# Design review of a minibinder against RsfS

The target was the ribosomal silencing factor RsfS from Bacteroidota.

Target sequence: MTGIDLWEFHVAVKNHDIHMNSEALSNIVVKGMQERKAQDITILDLTAVKNAVADYFVICSATSDTQADSISESIEKFVHKEANEKPWMTEGKNNKEWILIDFANVVAHVFKNDKRDHYNLESLWGDAKIIEVESV

Starting binder sequence: QLEKFRKFRAGLAFLEFGLLMFPNDEELIEALMDNLAEVIIENGLTEQFKRFIEYLSKEDDKLAKVLVEIYKKILKKIEEEEQ

In silico complex, binder last:
Amino acid sequence: MTGIDLWEFHVAVKNHDIHMNSEALSNIVVKGMQERKAQDITILDLTAVKNAVADYFVICSATSDTQADSISESIEKFVHKEANEKPWMTEGKNNKEWILIDFANVVAHVFKNDKRDHYNLESLWGDAKIIEVESV
Amino acid sequence: QLEKFRKFRAGLAFLEFGLLMFPNDEELIEALMDNLAEVIIENGLTEQFKRFIEYLSKEDDKLAKVLVEIYKKILKKIEEEEQ
């Protein structure tokens, strides 16, 4: 895509046609998290939230740097194997307190020892849906 | 190369997630805004970000309106850094 600007890229990502739909991809991310026994696995379905950066945020917690790395590697392996997709960007691997893995319409978040108190969905994100996934 | 646009997108995803999960953590939100500002500067995206804000401001949903105000604050930070 030669010559597109930043806004055109943003719109193209929102309309990105991946090998499988965003919901199916989000479930594959969950499988990668479960394989490494991630805690507090949650899917935030943002498909009804206009102008959200992604269709799904998939979130989990790790108890150590080693587990955080292992979870992020497992997510990438499962997504590559089952969806033939690679991350557009991975960030936060140096720090490991918060790793972000961007698969375009699905974004995975791996937190080390972070406390999640409340989702503030009532104001801006009120059309988002929370799906809590049972730990393995 | 679209690598710089993907870096911008990661910065947006951090910020939007922070706004969703930690909306009252002003220190964290400020840090996420600073991070996005740094990404924009480092990748030479300032003029494109101005147009990005202009296009988003035409959207009428609540999230777009809040994001536009936040992005204007980020743009102000960028312009102060580039002086």

All structures and binding outcomes were computed predictions, not measurements.

## Round 1: F8V and R9H

This round examined F8V with R9H in the binder's first helix. Predicted binding was enhanced, and both replacements were kept. Binder Arg9 had formed a salt bridge with target Asp102 and hydrogen bonds to the target backbone at Val53 and Ala104. His9 hydrogen-bonded to Asp102 and retained the Val53 bond, suggesting that a compact polar side chain sufficed here. Binder Val8 touched target Leu6, as Phe8 had. Neither replacement could be credited alone.

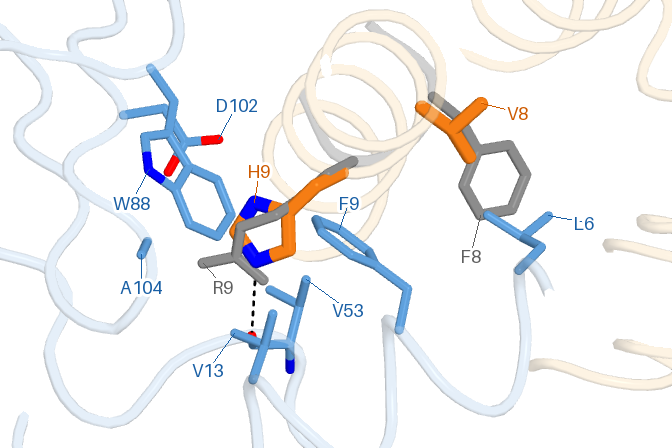
R9H and F8V near target Leu6, Val53, Asp102 and Ala104, with old side chains gray, new ones orange and target residues blue. Only one of the repeated predictions is pictured each time, with dashes for its possible hydrogen bonds; the discussion ignores those that don't recur across predictions.

## Round 2: R6L and L20Y

The R6L and L20Y variant was predicted to lose affinity and was set aside. Binder Leu6 kept the contact with target Trp88 and added Phe9 and Met89. Binder Tyr20 exchanged target Leu121 for Leu46 and hydrogen-bonded to Trp125. These added contacts did not explain the loss, although a bulky, hydroxyl-bearing ring may have suited the nonpolar patch less than leucine did.

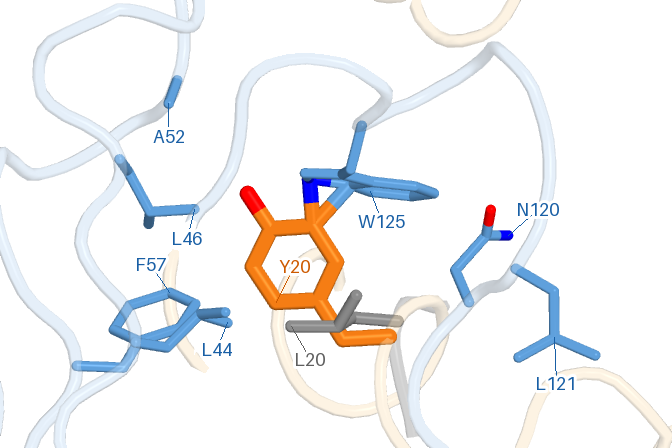
L20Y among target Leu44, Leu46, Phe57, Leu121 and Trp125.

## Round 3: F5Y, R51W and E59K

Carrying F5Y, R51W and E59K, the binder underperformed the best design so far in predicted binding and was dropped. Binder Tyr5 lost the contacts Phe5 had made with target Ile4 and Leu6, while binder Trp51 reached target Gly3. E59K removed a salt bridge to target Lys50 by reversing the binder's charge there. Either the lost nonpolar contacts or the lost ion pair could have been responsible.

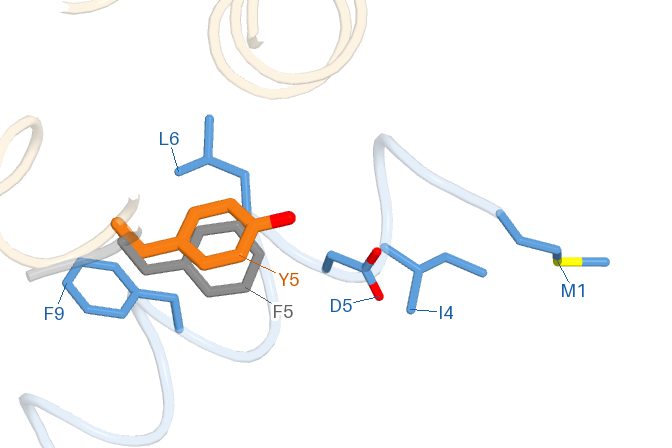
F5Y beside target Ile4, Asp5, Leu6 and Phe9.

## Round 4: Y55E and K62P

There was reason to expect that Y55E with K62P made binding neither stronger nor weaker, so the best design so far stood. In the binder's third helix, Glu55 rested against target Trp7 as tyrosine had, suggesting that the ring was dispensable. In the fourth helix, Pro62 only grazed target Leu124, which Lys62 had contacted more fully.

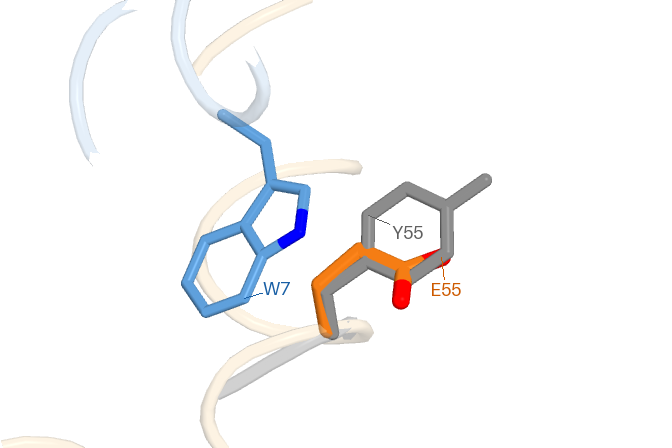
Y55E next to target Trp7.

## Round 5: H9V, A13R and F14S

For the H9V, A13R and F14S variant, the computed verdict was a severely impaired binder, and it was discarded. Binder Val9 could not reproduce the histidine's hydrogen bonds to target Val53 and Asp102, although binder Arg13 took over those partners. Binder Ser14 gave up most of the contact Phe14 had made with target Glu91, Trp98 and Leu100. The relocated polar bonds apparently could not offset these losses.

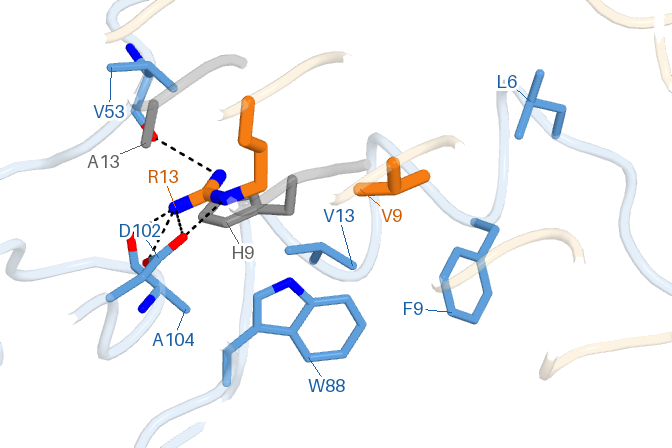
H9V and A13R near target Val13, Val53, Asp102 and Ala104.

## Round 6: F5M and E16Q

For F5M with E16Q, predicted binding was higher, and both were carried forward. Binder Met5 stayed against target Ile4, Asp5 and Phe9 but left Leu6, which binder Gln48 now touched. Binder Gln16 preserved the hydrogen bond to the backbone of target Val53. A neutral amide is generally cheaper to bury than a carboxylate, which may have helped, but its effect was not separated from the methionine's.

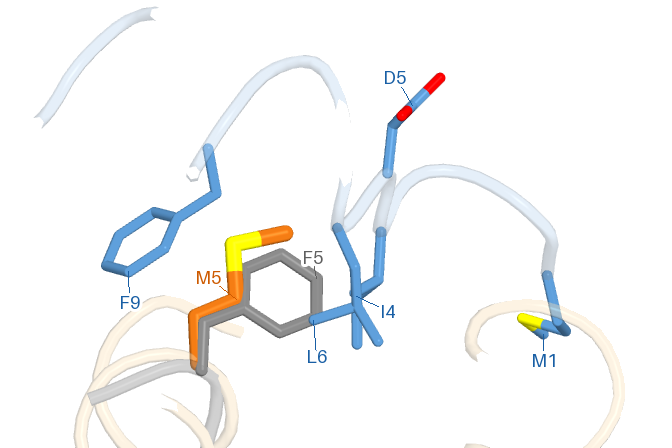
F5M beside target Ile4, Asp5, Leu6 and Phe9.

## Round 7: F17E and F52L

Here F17E and F52L were examined. Modelled binding was diminished, and neither was kept. Binder Glu17 occupied the same site as Phe17, among target Phe57, Ile59, Trp98, His109 and Phe111, probably burying a charge in largely nonpolar surroundings. Binder Leu52 merely brushed target Leu6, whereas Phe52 had covered Leu6, Trp7 and His10.

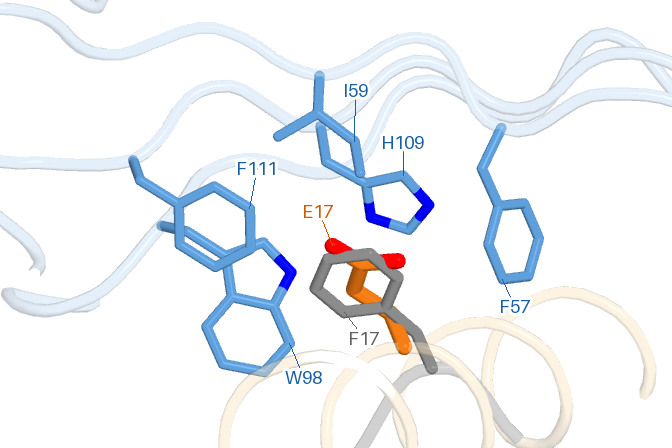
F17E among target Phe57, Ile59, Trp98, His109 and Phe111.

## Round 8: Q16F and P23H

The Q16F and P23H variant was expected to lose a great deal of affinity and went no further. Binder Phe16 still touched target Val53, but its ring could not hydrogen-bond to the backbone, possibly leaving a polar group covered and unpaired. In the adjoining binder loop, His23 made no lasting contact, where Pro23 had met target Asn120.

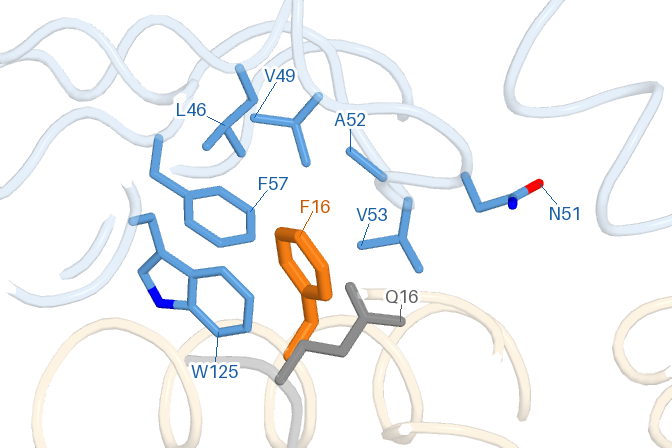
Q16F near target Asn51, Ala52, Val53 and Trp125.

## Round 9: M5L and L20N

With M5L and L20N, the binder fell short of the best design so far in predicted binding, and the pair was rejected. Binder Leu5 kept the methionine's partners and added target Leu6. Binder Asn20 retained target Trp125 but lost Leu44 and Phe57. Placing a polar amide at this hydrophobic patch seemed the likelier cost, though it was not tested alone.

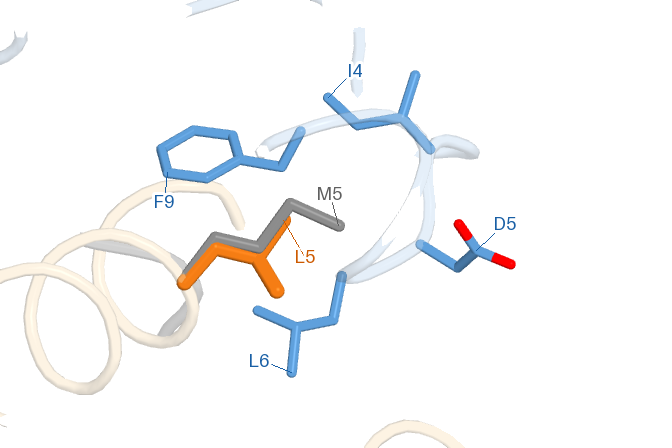
M5L beside target Ile4, Asp5, Leu6 and Phe9.

## Round 10: H9I, F14Y and L67S

There was reason to expect that H9I, F14Y and L67S together made binding much weaker, and none was retained. Binder Ile9 lay against target Leu6 and His10, without the histidine's hydrogen bonds to target Val53, Asp102 and Ala104. Binder Tyr14 added bonds to the target backbone at Glu91 and Trp98, while L67S removed only a faint contact with target Asn51. As in round 5, a nonpolar residue at binder position 9 was a plausible cause.

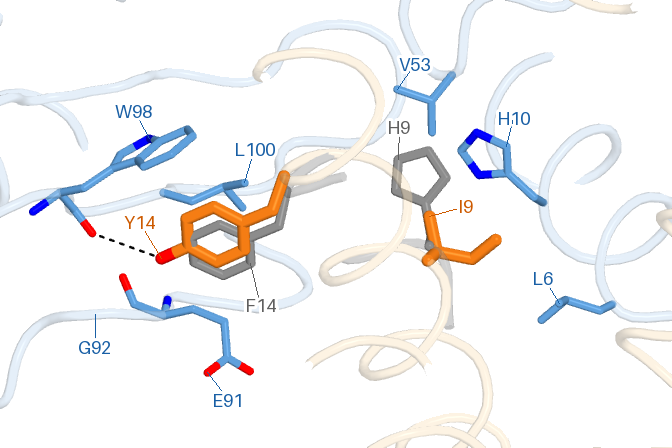
H9I and F14Y with target Leu6, His10, Val53, Glu91 and Trp98.

## Round 11: L45M and L63Q

The predicted verdict on L45M with L63Q was an impaired binder, which was set aside. Binder Leu63 had nestled against target Val49, Ala52 and Trp125, and Gln63 traded all of these for a hydrogen bond to the backbone of target Asn51. Binder Met45 also lost the leucine's contact with target Ile4. The new polar bond apparently did not repay the lost hydrophobic contact.

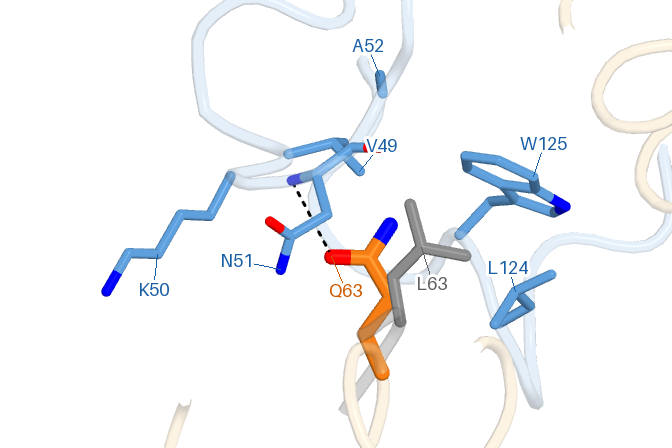
L63Q near target Val49, Asn51, Ala52 and Trp125.

## Round 12: G18A, F52M and Y55E

For G18A, F52M and Y55E, computed binding was about steady, and the best design so far was unchanged. Binder Ala18, like glycine, scarcely reached target Trp98, and binder Glu55 again met target Trp7. Binder Met52 preserved contact with target Leu6, Trp7 and His10, suggesting that its longer, flexible chain could span a surface that leucine had not.

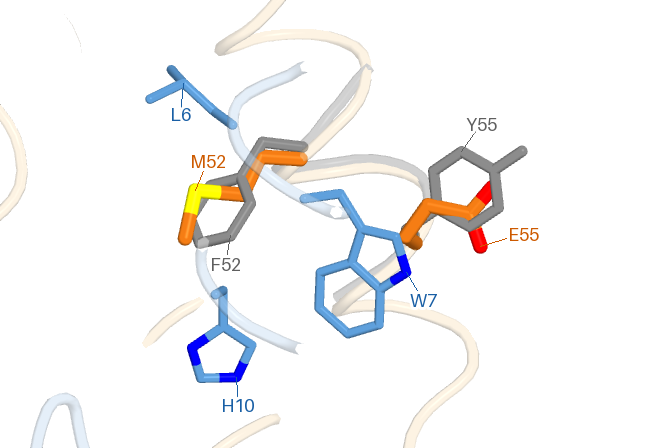
F52M and Y55E against target Leu6, Trp7 and His10.

## Round 13: L12M and L56H

This round examined L12M with L56H. Predicted binding was diminished, and both were dropped. Binder position 12 remained in marginal contact with target Val53. Binder His56 gained a hydrogen bond to target Asn51 but left Trp7, and binder Glu59 lost both its Trp7 contact and its own Asn51 bond. The histidine may have disrupted more than it supplied.

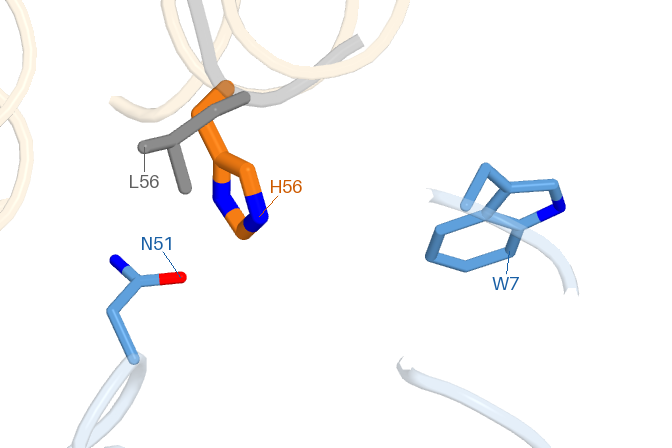
L56H with target Trp7 and Asn51.

## Round 14: D61Y and L63R

The D61Y and L63R variant was predicted to lose affinity and was not kept. Binder Asp61 had touched target Lys50 and hydrogen-bonded to Asn51, whereas Tyr61 found no consistent partner. Binder Arg63 formed a salt bridge with target Asp127 but abandoned Val49, Ala52 and Trp125. This echoed round 11 and suggested a preference for a hydrophobic side chain there, though the lost Asn51 bond could also have mattered.

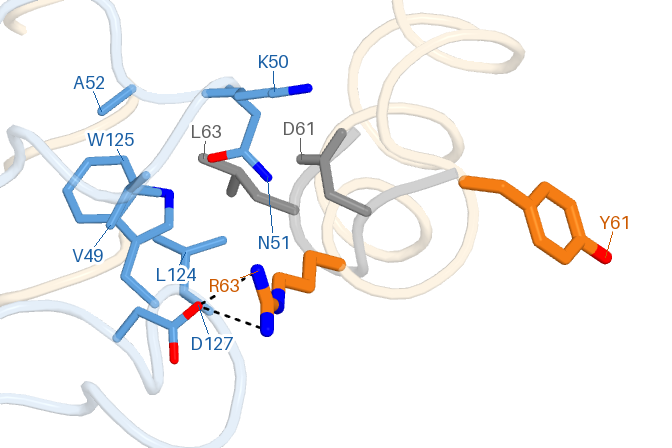
L63R and D61Y near target Val49, Lys50, Asn51, Trp125 and Asp127.

## Round 15: R6L and H9R

Bearing R6L and H9R, the binder underperformed the best design so far in modelled binding, so Arg6 and His9 stayed. Binder Arg9 restored the salt bridge to target Asp102, and binder Leu6 again touched target Phe9, Trp88 and Met89. Binder Ala10 and Ala13, however, lost target Met89 and Val107, respectively, hinting at a less closely seated helix. Because R6L had also featured in the round 2 loss, the blame could not be assigned to arginine.

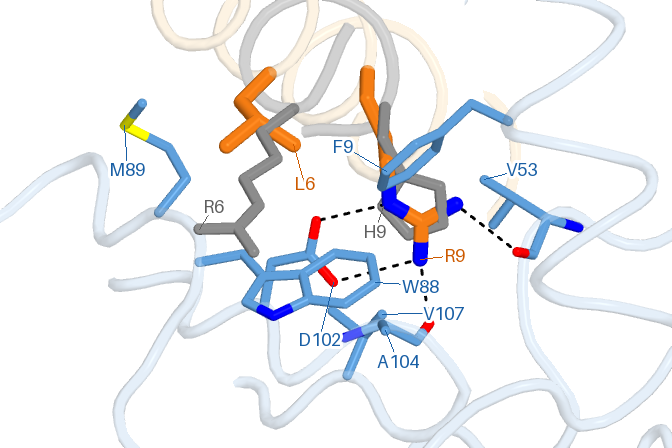
H9R and R6L among target Phe9, Val53, Trp88, Met89 and Asp102.

## Round 16: Q16V and Y55W

There was reason to expect that Q16V with Y55W made binding far weaker, and the pair was discarded. Binder Val16 touched target Val53, Phe57 and Trp125 but made no backbone hydrogen bond. Binder Trp55 contacted target Trp7 and His10, while binder Leu56 lost Trp7. Both nonpolar replacements of Gln16 had now accompanied large losses, implying that its hydrogen bond mattered more than extra nonpolar contact.

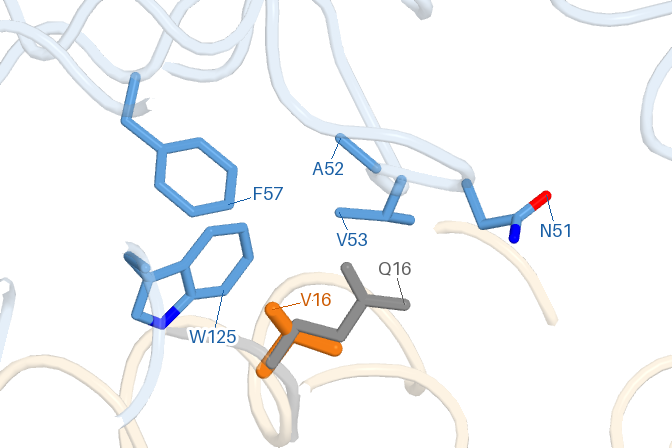
Q16V near target Val53, Phe57 and Trp125.

## Round 17: Y55E, K62P and L63F

For the Y55E, K62P and L63F variant, the computed verdict was an improved binder, and all three were kept. Binder Phe63 retained target Val49, Ala52 and Trp125, binder Pro62 met target Trp125 where lysine had met Ser123, and binder Glu55 stayed on target Trp7. Y55E with K62P had been neutral in round 4, pointing to the larger ring at position 63, which perhaps filled the patch better. That comparison used an earlier design, so a joint effect remained possible.

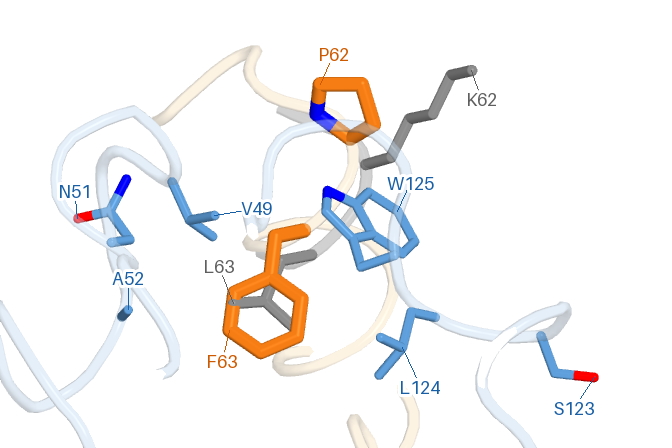
L63F and K62P beside target Val49, Ala52, Ser123 and Trp125.

## The final design

The round 17 design was the best overall and was predicted to bind far better than the start. It carried F5M, F8V, R9H, E16Q, Y55E, K62P and L63F, and its interface was modelled with confidence.

Final binder sequence: QLEKMRKVHAGLAFLQFGLLMFPNDEELIEALMDNLAEVIIENGLTEQFKRFIEELSKEDDPFAKVLVEIYKKILKKIEEEEQ

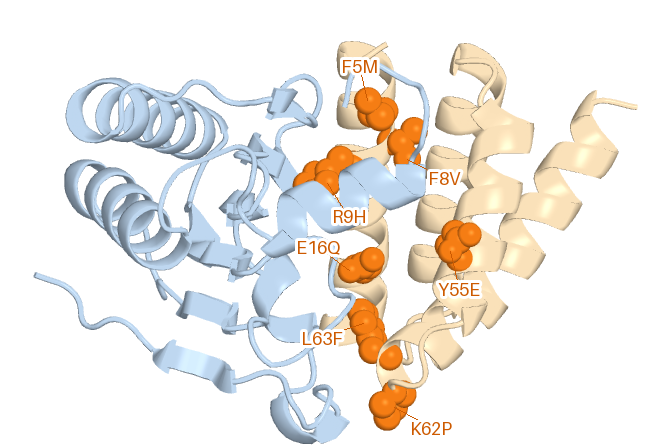
The final complex, with the target pale blue, the binder pale orange and side chains that differ from the start as orange spheres.

## What this target wants from a binder

The predictions favored a largely hydrophobic first helix with two polar anchors: binder His9, bonding to target Asp102 and the Val53 backbone, and binder Gln16, also bonding to that backbone. Around them they favored aromatic rings at binder position 14, against target Trp98 and Leu100, and position 17, among target Phe57, Ile59 and Phe111, with leucine at binder position 20 near target Trp125.

Elsewhere, they favored phenylalanine or methionine at binder position 52 and leucine at 56 against target Trp7, with binder Glu59 and Asp61 facing target Lys50 and Asn51. Binder position 63 fared best as phenylalanine, against target Val49, Ala52 and Trp125, while binder position 55 tolerated glutamate.

The predictions disfavored nonpolar residues at binder positions 9 and 16, serine at 14, polar or charged residues at 17, 20, 56 and 63, and charge reversal at 59. These preferences were inferred from replacements made in combination. Across them, new contacts seldom made up for losing a polar anchor or uncovering a hydrophobic patch.